The surface this nanobody covers lies mainly in the C-terminal part of an acyltransferase from Chloroflexota. It combines a short, acidic helical stretch with neighbouring loops and the tail of the chain, and it exposes tryptophan rings among its charged side chains. All structures and binding outcomes described here come from computation, and none has been measured.

The target sequence is: MLSVVGDGTFLPFRASLFMTTVMDNSMVAQNTCLQMCVVGRNTFIGAGTTFTDYNLIPTPIRARDGEGQLRPSNRPVMGGCVGHNCRLGSGLIVFPARMIESDVVLVASREQRIIQRDVSYEESDHHWMKAGSLHRRLYPRRGETEVESW

The starting nanobody is: QVQLVESGGGSVQAGGSLRLSCAASGNTSSISLVGWFRQAPGKEREGVAALRIEGGRRYYADSVKGRFTVSLDNAKNTVYLQMNSLKPEDTALYYCAALDPSLRYNAGSRGRFNYWGQGTQVTVSA

Predicted structure:
Amino acid sequence: MLSVVGDGTFLPFRASLFMTTVMDNSMVAQNTCLQMCVVGRNTFIGAGTTFTDYNLIPTPIRARDGEGQLRPSNRPVMGGCVGHNCRLGSGLIVFPARMIESDVVLVASREQRIIQRDVSYEESDHHWMKAGSLHRRLYPRRGETEVESW
Amino acid sequence: QVQLVESGGGSVQAGGSLRLSCAASGNTSSISLVGWFRQAPGKEREGVAALRIEGGRRYYADSVKGRFTVSLDNAKNTVYLQMNSLKPEDTALYYCAALDPSLRYNAGSRGRFNYWGQGTQVTVSA
Repeated sequence: MLSVVGDGTFLPFRASLFMTTVMDNSMVAQNTCLQMCVVGRNTFIGAGTTFTDYNLIPTPIRARDGEGQLRPSNRPVMGGCVGHNCRLGSGLIVFPARMIESDVVLVASREQRIIQRDVSYEESDHHWMKAGSLHRRLYPRRGETEVESW
Repeated sequence: QVQLVESGGGSVQAGGSLRLSCAASGNTSSISLVGWFRQAPGKEREGVAALRIEGGRRYYADSVKGRFTVSLDNAKNTVYLQMNSLKPEDTALYYCAALDPSLRYNAGSRGRFNYWGQGTQVTVSA
């Protein structure tokens, strides 16, 4: 409802979108509800992953601007932003207004189910996975200097 | 800024143990990941272990799984690398490094980690 879905994107049964943009060639797996989110191209979001959009104690939701500075929003609700070429596992919980950078892989585990901060490429789980090198970086930052090996 | 100081290196016989320490000073509130790296003579630097500050997720290279343990003491602002069952191939200069993801927006950034220690030598004799 009130949502935009790009070409080639797959929304299986019980994927629910409200005021959300999902760009081309992505998948939002079953029983995933996205509210007030932006999801980039070629991104997979695992089943039952939740992007919360409201602070239970009604403090201002803080979000990063284009220069990386945290700023309070004027909004009581704000969803998440997921970049391009991401692979998000099942059953994650992402806090309001968090950004997940392009090319990030996140695997849910006992130690990593709650995503409380923005996630940068350097923090991606694939750097430590045996087959992680198969996940190529397709969307480097604009103006980024050369990044040495992991 | 953040400064990292490694300690605890030394010489040990194969099968022995060492504990490395990485003491952090300065404003560490934005640090999200601390890693241990090593470089042997004539080889490229490689990742050994890492700890995600939020949630405590630990990462290990395959070559050290089951032998090395990374941990954090918040009160001392210090990350440890416990190295057990040491082998001669573990001989290297060991570095700690810290990631401040807020700095990824700065032009001119180099490398994956923002802050590096000077290194501490670990030597494992047969």

Residues are numbered sequentially along each chain, without an antibody numbering scheme. Each variant is made from the best design so far, called the incumbent, and compared with it.

What happens with p.Tyr59Val/p.Tyr105Phe, which changes both CDR2 and CDR3? The variant ranks far lower, and the starting design remains the incumbent. The binder's Tyr59 hydrogen-bonds to the target's Asp125 and rests against that residue and Trp128, while the binder's Tyr105 lies against the target's Arg64, Glu67 and Gly68. Valine gives up both the ring and the hydroxyl, whereas phenylalanine gives up only the hydroxyl. The first change is chemically more drastic, but the variant cannot be placed reliably on the target, and neither mutation can be blamed individually.

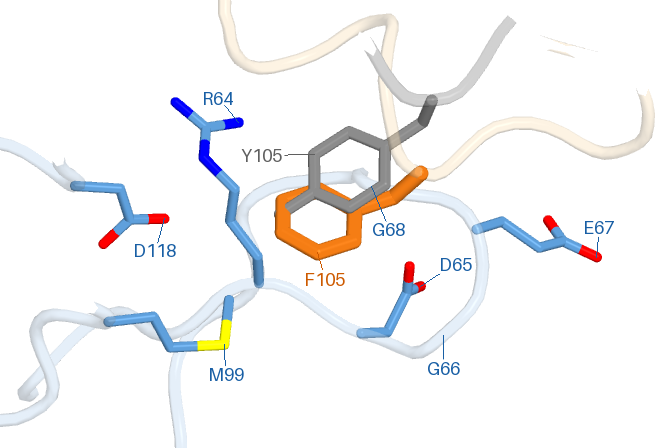
The binder's p.Tyr105Phe is shown with the old side chain in gray, the new one in orange and target residues, including Arg64, Glu67 and Gly68, in blue. In every panel, a dashed line is a polar contact in that particular model; a bond that most other predictions lack is treated as absent in the text.

How does p.Arg57Lys, in CDR2, compare? It is predicted to strengthen binding and becomes the incumbent. Lysine keeps the arginine's salt bridge to the target's Asp125 and its contact with Glu111, and it also settles against Gln112. Farther away, the binder's Arg112 gains a contact with the target's Val147. The slimmer lysine may fit this spot more easily while still supplying a positive charge to the acidic surface.

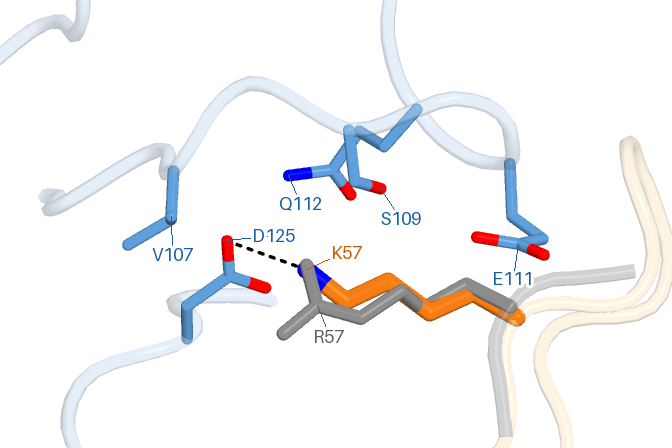
The binder's p.Arg57Lys is shown near the target's Glu111, Gln112 and Asp125.

What does p.Ser32Tyr do in CDR1? It is predicted to destabilize the complex severely and is discarded. The binder's Ser32 hydrogen-bonds to the target's Glu123, and with tyrosine in its place no dependable binding arrangement emerges. Both side chains carry a hydroxyl, but tyrosine holds it much farther from the backbone, on a rigid ring. The likely lesson is that this position needs a short reach.

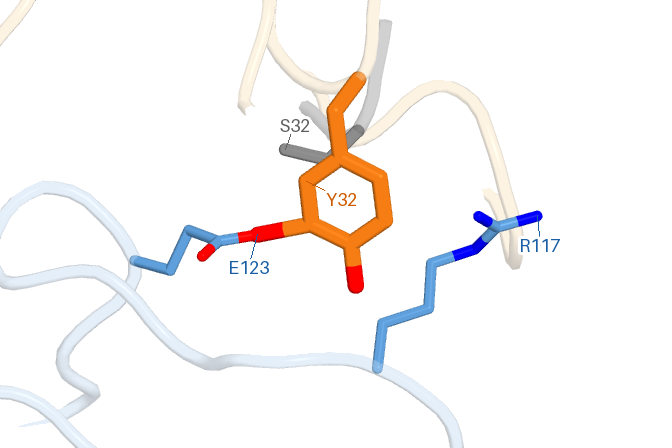
The binder's p.Ser32Tyr is shown with the target's Arg117 and Glu123.

How does p.Tyr59Trp fare in CDR2? It underperforms in silico, so tyrosine stays. Tryptophan still hydrogen-bonds to the target's Asp125 and touches Trp128, but it no longer lies snugly against Asp125. The binder's Leu33 gains contacts with the target's Glu122 and Glu123. However, the binder's Arg52 loses its salt bridge to the target's Asp125, and the binder's Pro101 and Arg112 lose touch with the target's Glu123 and Val147, respectively. The larger ring seems to preserve the local hydrogen bond at the cost of shifting the wider interface.

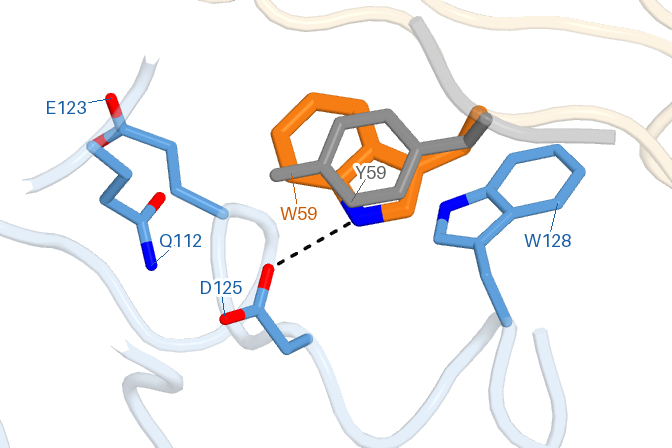
The binder's p.Tyr59Trp is shown among the target's Gln112, Glu123, Asp125 and Trp128.

What is the effect of p.Gly55Ser, also in CDR2? The mutation is predicted to weaken binding and is not kept. Glycine and serine both only graze the target's Glu111, so the contacts do not explain the result. Glycine permits backbone angles that other residues find costly, and the loop may rely on that freedom.

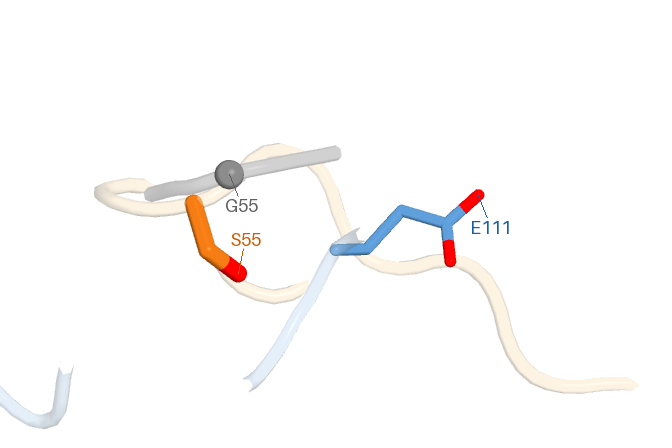
The binder's p.Gly55Ser is shown beside the target's Glu111.

Turning to CDR3, where does p.Arg110Ser rank? It comes out about level with the incumbent, which stays. The binder's Arg110 has no persistent partner on the target at this stage, and serine merely brushes the target's Arg141, Glu144 and Val147. The binder's Pro101 loses its contact with the target's Glu123. Removing a charge that has no steady partner apparently costs little.

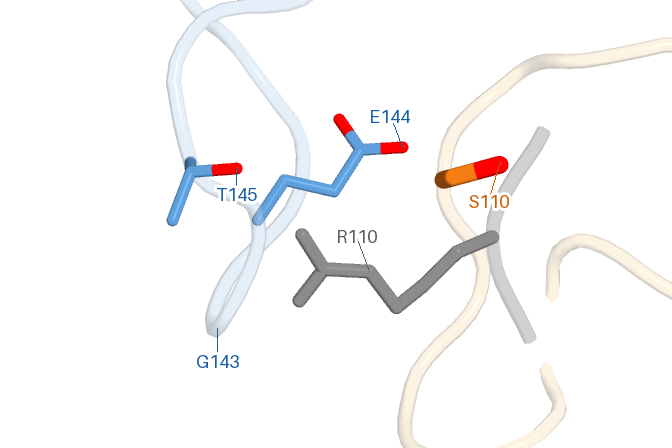
The binder's p.Arg110Ser is shown with the target's Gly143, Glu144 and Thr145.

And p.Arg110Thr, at the same position? Predicted binding is essentially unchanged, and the incumbent again stays. Threonine makes only glancing contact with the target's Gly143 and Glu144, and the binder's Pro101 once more parts from the target's Glu123. Like serine, this small polar residue is tolerated without finding a firm partner.

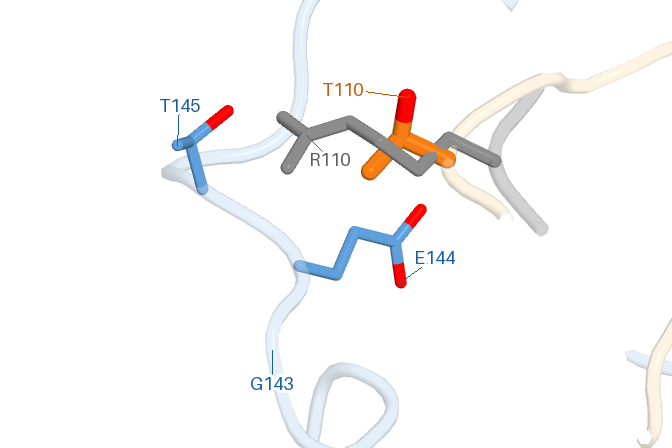
The binder's p.Arg110Thr is shown near the target's Gly143, Glu144 and Thr145.

What about p.Arg110Ala? It ranks far lower, and arginine is retained. The variant yields no trustworthy pose, even though the arginine it replaces had no lasting contact with the target, so the contacts offer no explanation. Arginine, serine and threonine are all polar, which hints that the loop's shape may depend on a polar side chain here, but this is only an inference.

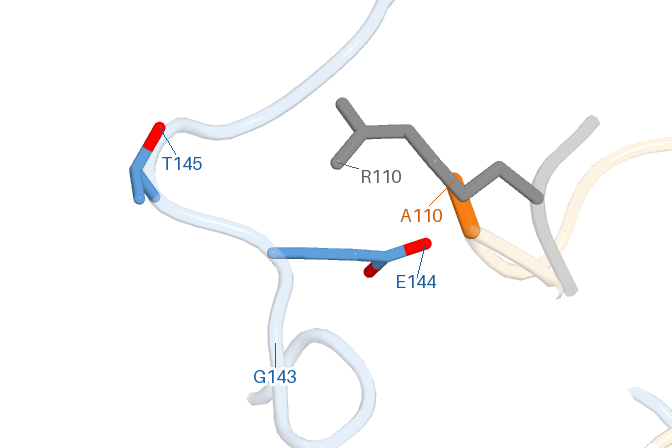
The binder's p.Arg110Ala is shown alongside the target's Gly143, Glu144 and Thr145.

Back in CDR2, what follows from p.Arg52Leu? Binding is predicted to weaken sharply, and the variant is dropped. The binder's Arg52 forms a salt bridge with the target's Asp125 and hydrogen-bonds to Gln112 and to the backbone of Glu123. Leucine's side chain can do none of this, and the nanobody no longer takes up a well-defined position. Arginine probably suits this polar niche because its charged tip can donate hydrogen bonds in several directions.

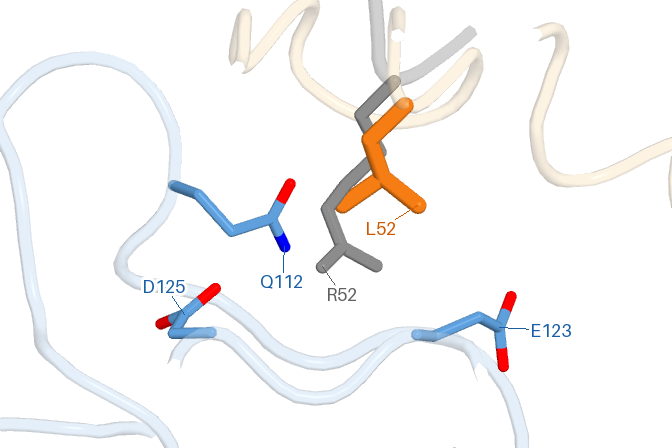
The binder's p.Arg52Leu is shown with the target's Gln112, Glu123 and Asp125.

How does the CDR2 pair p.Glu54Gly/p.Lys57Arg perform? It underperforms badly in silico and leaves the incumbent in place. The binder's Glu54 hydrogen-bonds to and rests on the target's Gln116 and forms a salt bridge with Arg117, while the binder's Lys57 engages the target's Glu111, Gln112 and Asp125. The variant has no credible pose. Restoring Arg57 makes it the starting design plus Gly54, and the starting design did dock, so the loss of glutamate is the likely main cause. Glycine removes the polar contacts and may also loosen the loop.

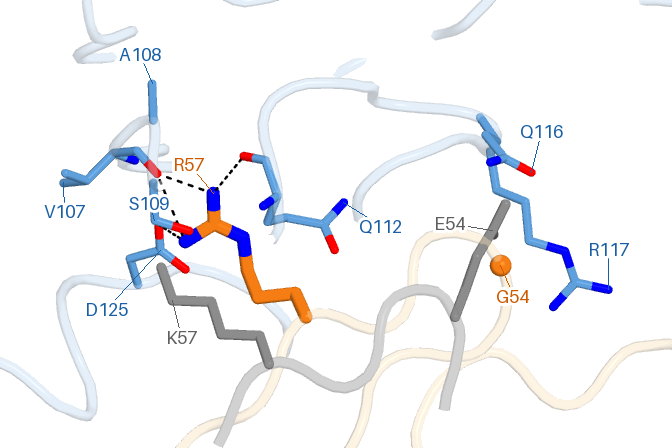
The binder's p.Glu54Gly/p.Lys57Arg is shown with target residues including Gln112, Gln116, Arg117 and Asp125.

What does p.Arg104Gly do in CDR3? It is predicted to destabilize the complex and is not carried forward. The binder's Arg104 lies against the target's Ser120 and Arg141, which brings positive charges close together. Glycine removes that potential repulsion but makes no lasting contact of its own. The long side chain's packing, or the loop's greater stiffness without glycine, apparently outweighs the awkward charge pairing.

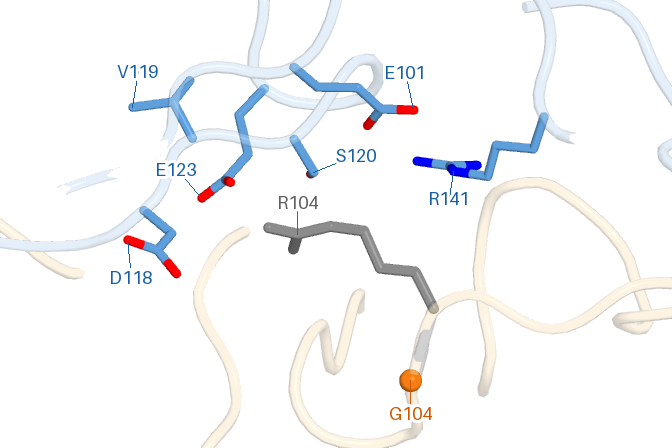
The binder's p.Arg104Gly is shown with target residues including Glu101, Ser120 and Arg141.

How does p.Leu33Met, in CDR1, turn out? It outperforms the incumbent in silico and replaces it. Leucine only skims the target's Glu122, whereas methionine rests against Glu123. The binder's framework residue Trp116 also comes into contact with the target's Trp150. Methionine is unbranched and flexible, which may let it reach a surface that leucine misses. Even a glutamate offers nonpolar carbons for such packing.

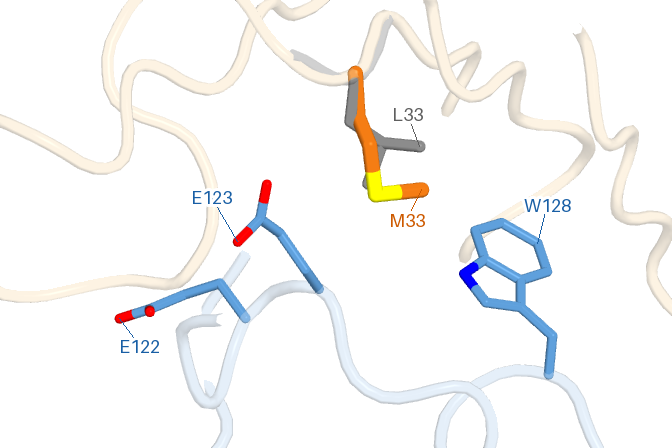
The binder's p.Leu33Met is shown near the target's Glu122, Glu123 and Trp128.

What comes of p.Ser32Tyr/p.Met33Lys, at adjacent CDR1 positions? The pair ranks much lower, so Ser32 and Met33 remain. Both of these binder residues engage the target's Glu123, serine by a hydrogen bond and methionine by packing, and the variant gives no convincing complex. Tyr32 alone already had that effect. Lysine therefore does not rescue it, but whether Lys33 would suit this acidic patch by itself is unknown.

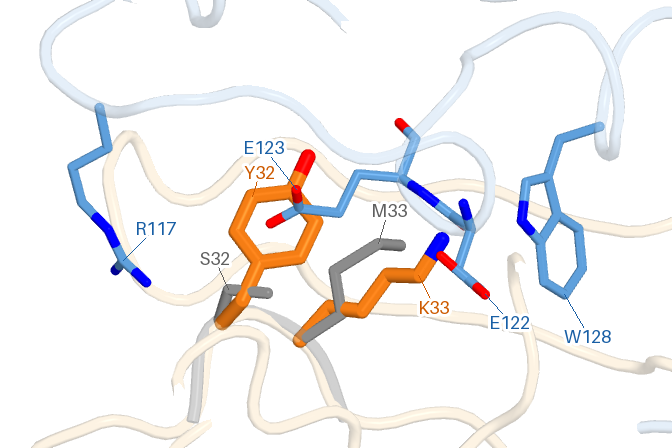
The binder's p.Ser32Tyr/p.Met33Lys is laid onto the earlier design's pose, with the target's Arg117, Glu122, Glu123 and Trp128.

What is the outcome of p.Ser109Arg in CDR3? It ranks about the same, and the incumbent holds. Serine barely reaches the target's Glu144, while arginine forms a salt bridge with Glu122. Yet the new charge also sits near the target's Arg141, and the binder's Arg104 loses a salt bridge with the target's Glu101. These gains and losses plausibly cancel, so a new salt bridge need not mean a better design.

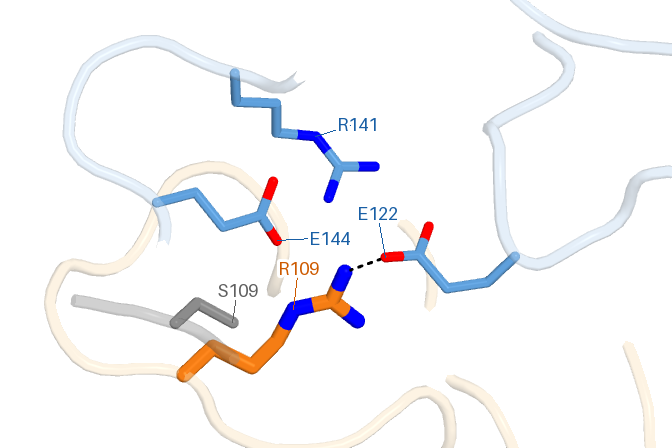
The binder's p.Ser109Arg is shown with the target's Glu122, Arg141 and Glu144.

How does p.Ser109Arg/p.Gly111Tyr, both in CDR3, compare? It is predicted to stabilize the complex and becomes the incumbent. The binder's Arg109 now bridges to the target's Glu122 and Glu144, though it is still near Arg141. Where the binder's Gly111 only grazed the target's Glu122, tyrosine lays its ring against Glu148 and Trp150. The binder's Arg110 also engages the target's Glu148, through packing, a salt bridge and a hydrogen bond between backbones. In exchange, the binder's Arg104 loses its bridge to the target's Glu101, and the binder's Tyr105 leaves the target's Arg64.

Since Arg109 alone made little difference, adding Tyr111 appears decisive, perhaps by holding the target's tail against the loop. Tyr111 is not tested alone, so it may need Arg109 beside it.

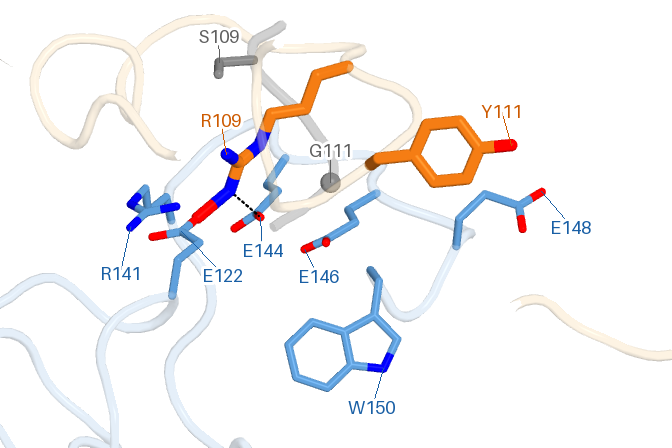
The binder's p.Ser109Arg/p.Gly111Tyr is shown with the old binder laid onto the new pose, near target residues including Glu122, Glu144, Glu148 and Trp150.

The best design overall carries p.Leu33Met/p.Arg57Lys/p.Ser109Arg/p.Gly111Tyr. It ranks far higher than the starting nanobody, and its interface is predicted with confidence.

Its sequence is: QVQLVESGGGSVQAGGSLRLSCAASGNTSSISMVGWFRQAPGKEREGVAALRIEGGKRYYADSVKGRFTVSLDNAKNTVYLQMNSLKPEDTALYYCAALDPSLRYNAGRRYRFNYWGQGTQVTVSA

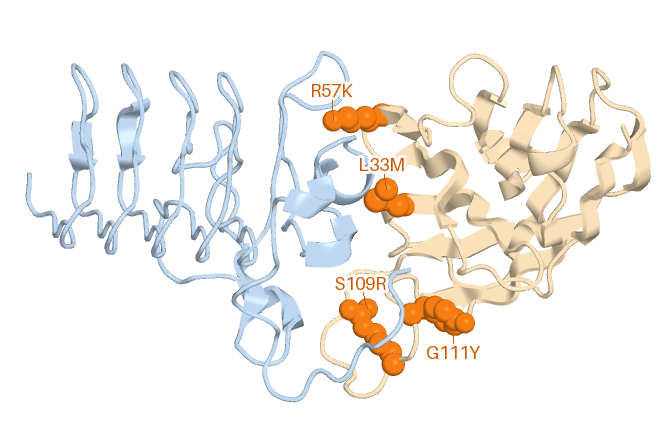
The whole final complex is shown with the target in pale blue, the binder in pale orange and the side chains that differ from the start as orange spheres.

For this target, the predictions favor a close polar fit around its Glu123 and Asp125. On the binder, that means a small hydroxyl at position 32, flexible methionine at 33, arginine at 52, lysine at 57 and tyrosine at 59, with glutamate at 54 reaching the target's Gln116. They also favor gripping the target's tail, with the binder's Arg109 and Arg110 facing glutamates and its Tyr111 joining Phe37, Phe113 and Trp116 around the target's Trp150.

The same predictions argue against extra bulk at binder positions 32 and 59, a nonpolar residue at 52, glycine at 54 or 104, serine at 55 and alanine at 110. They suggest judging each added charge by its whole neighbourhood, because this largely acidic surface carries arginines of its own.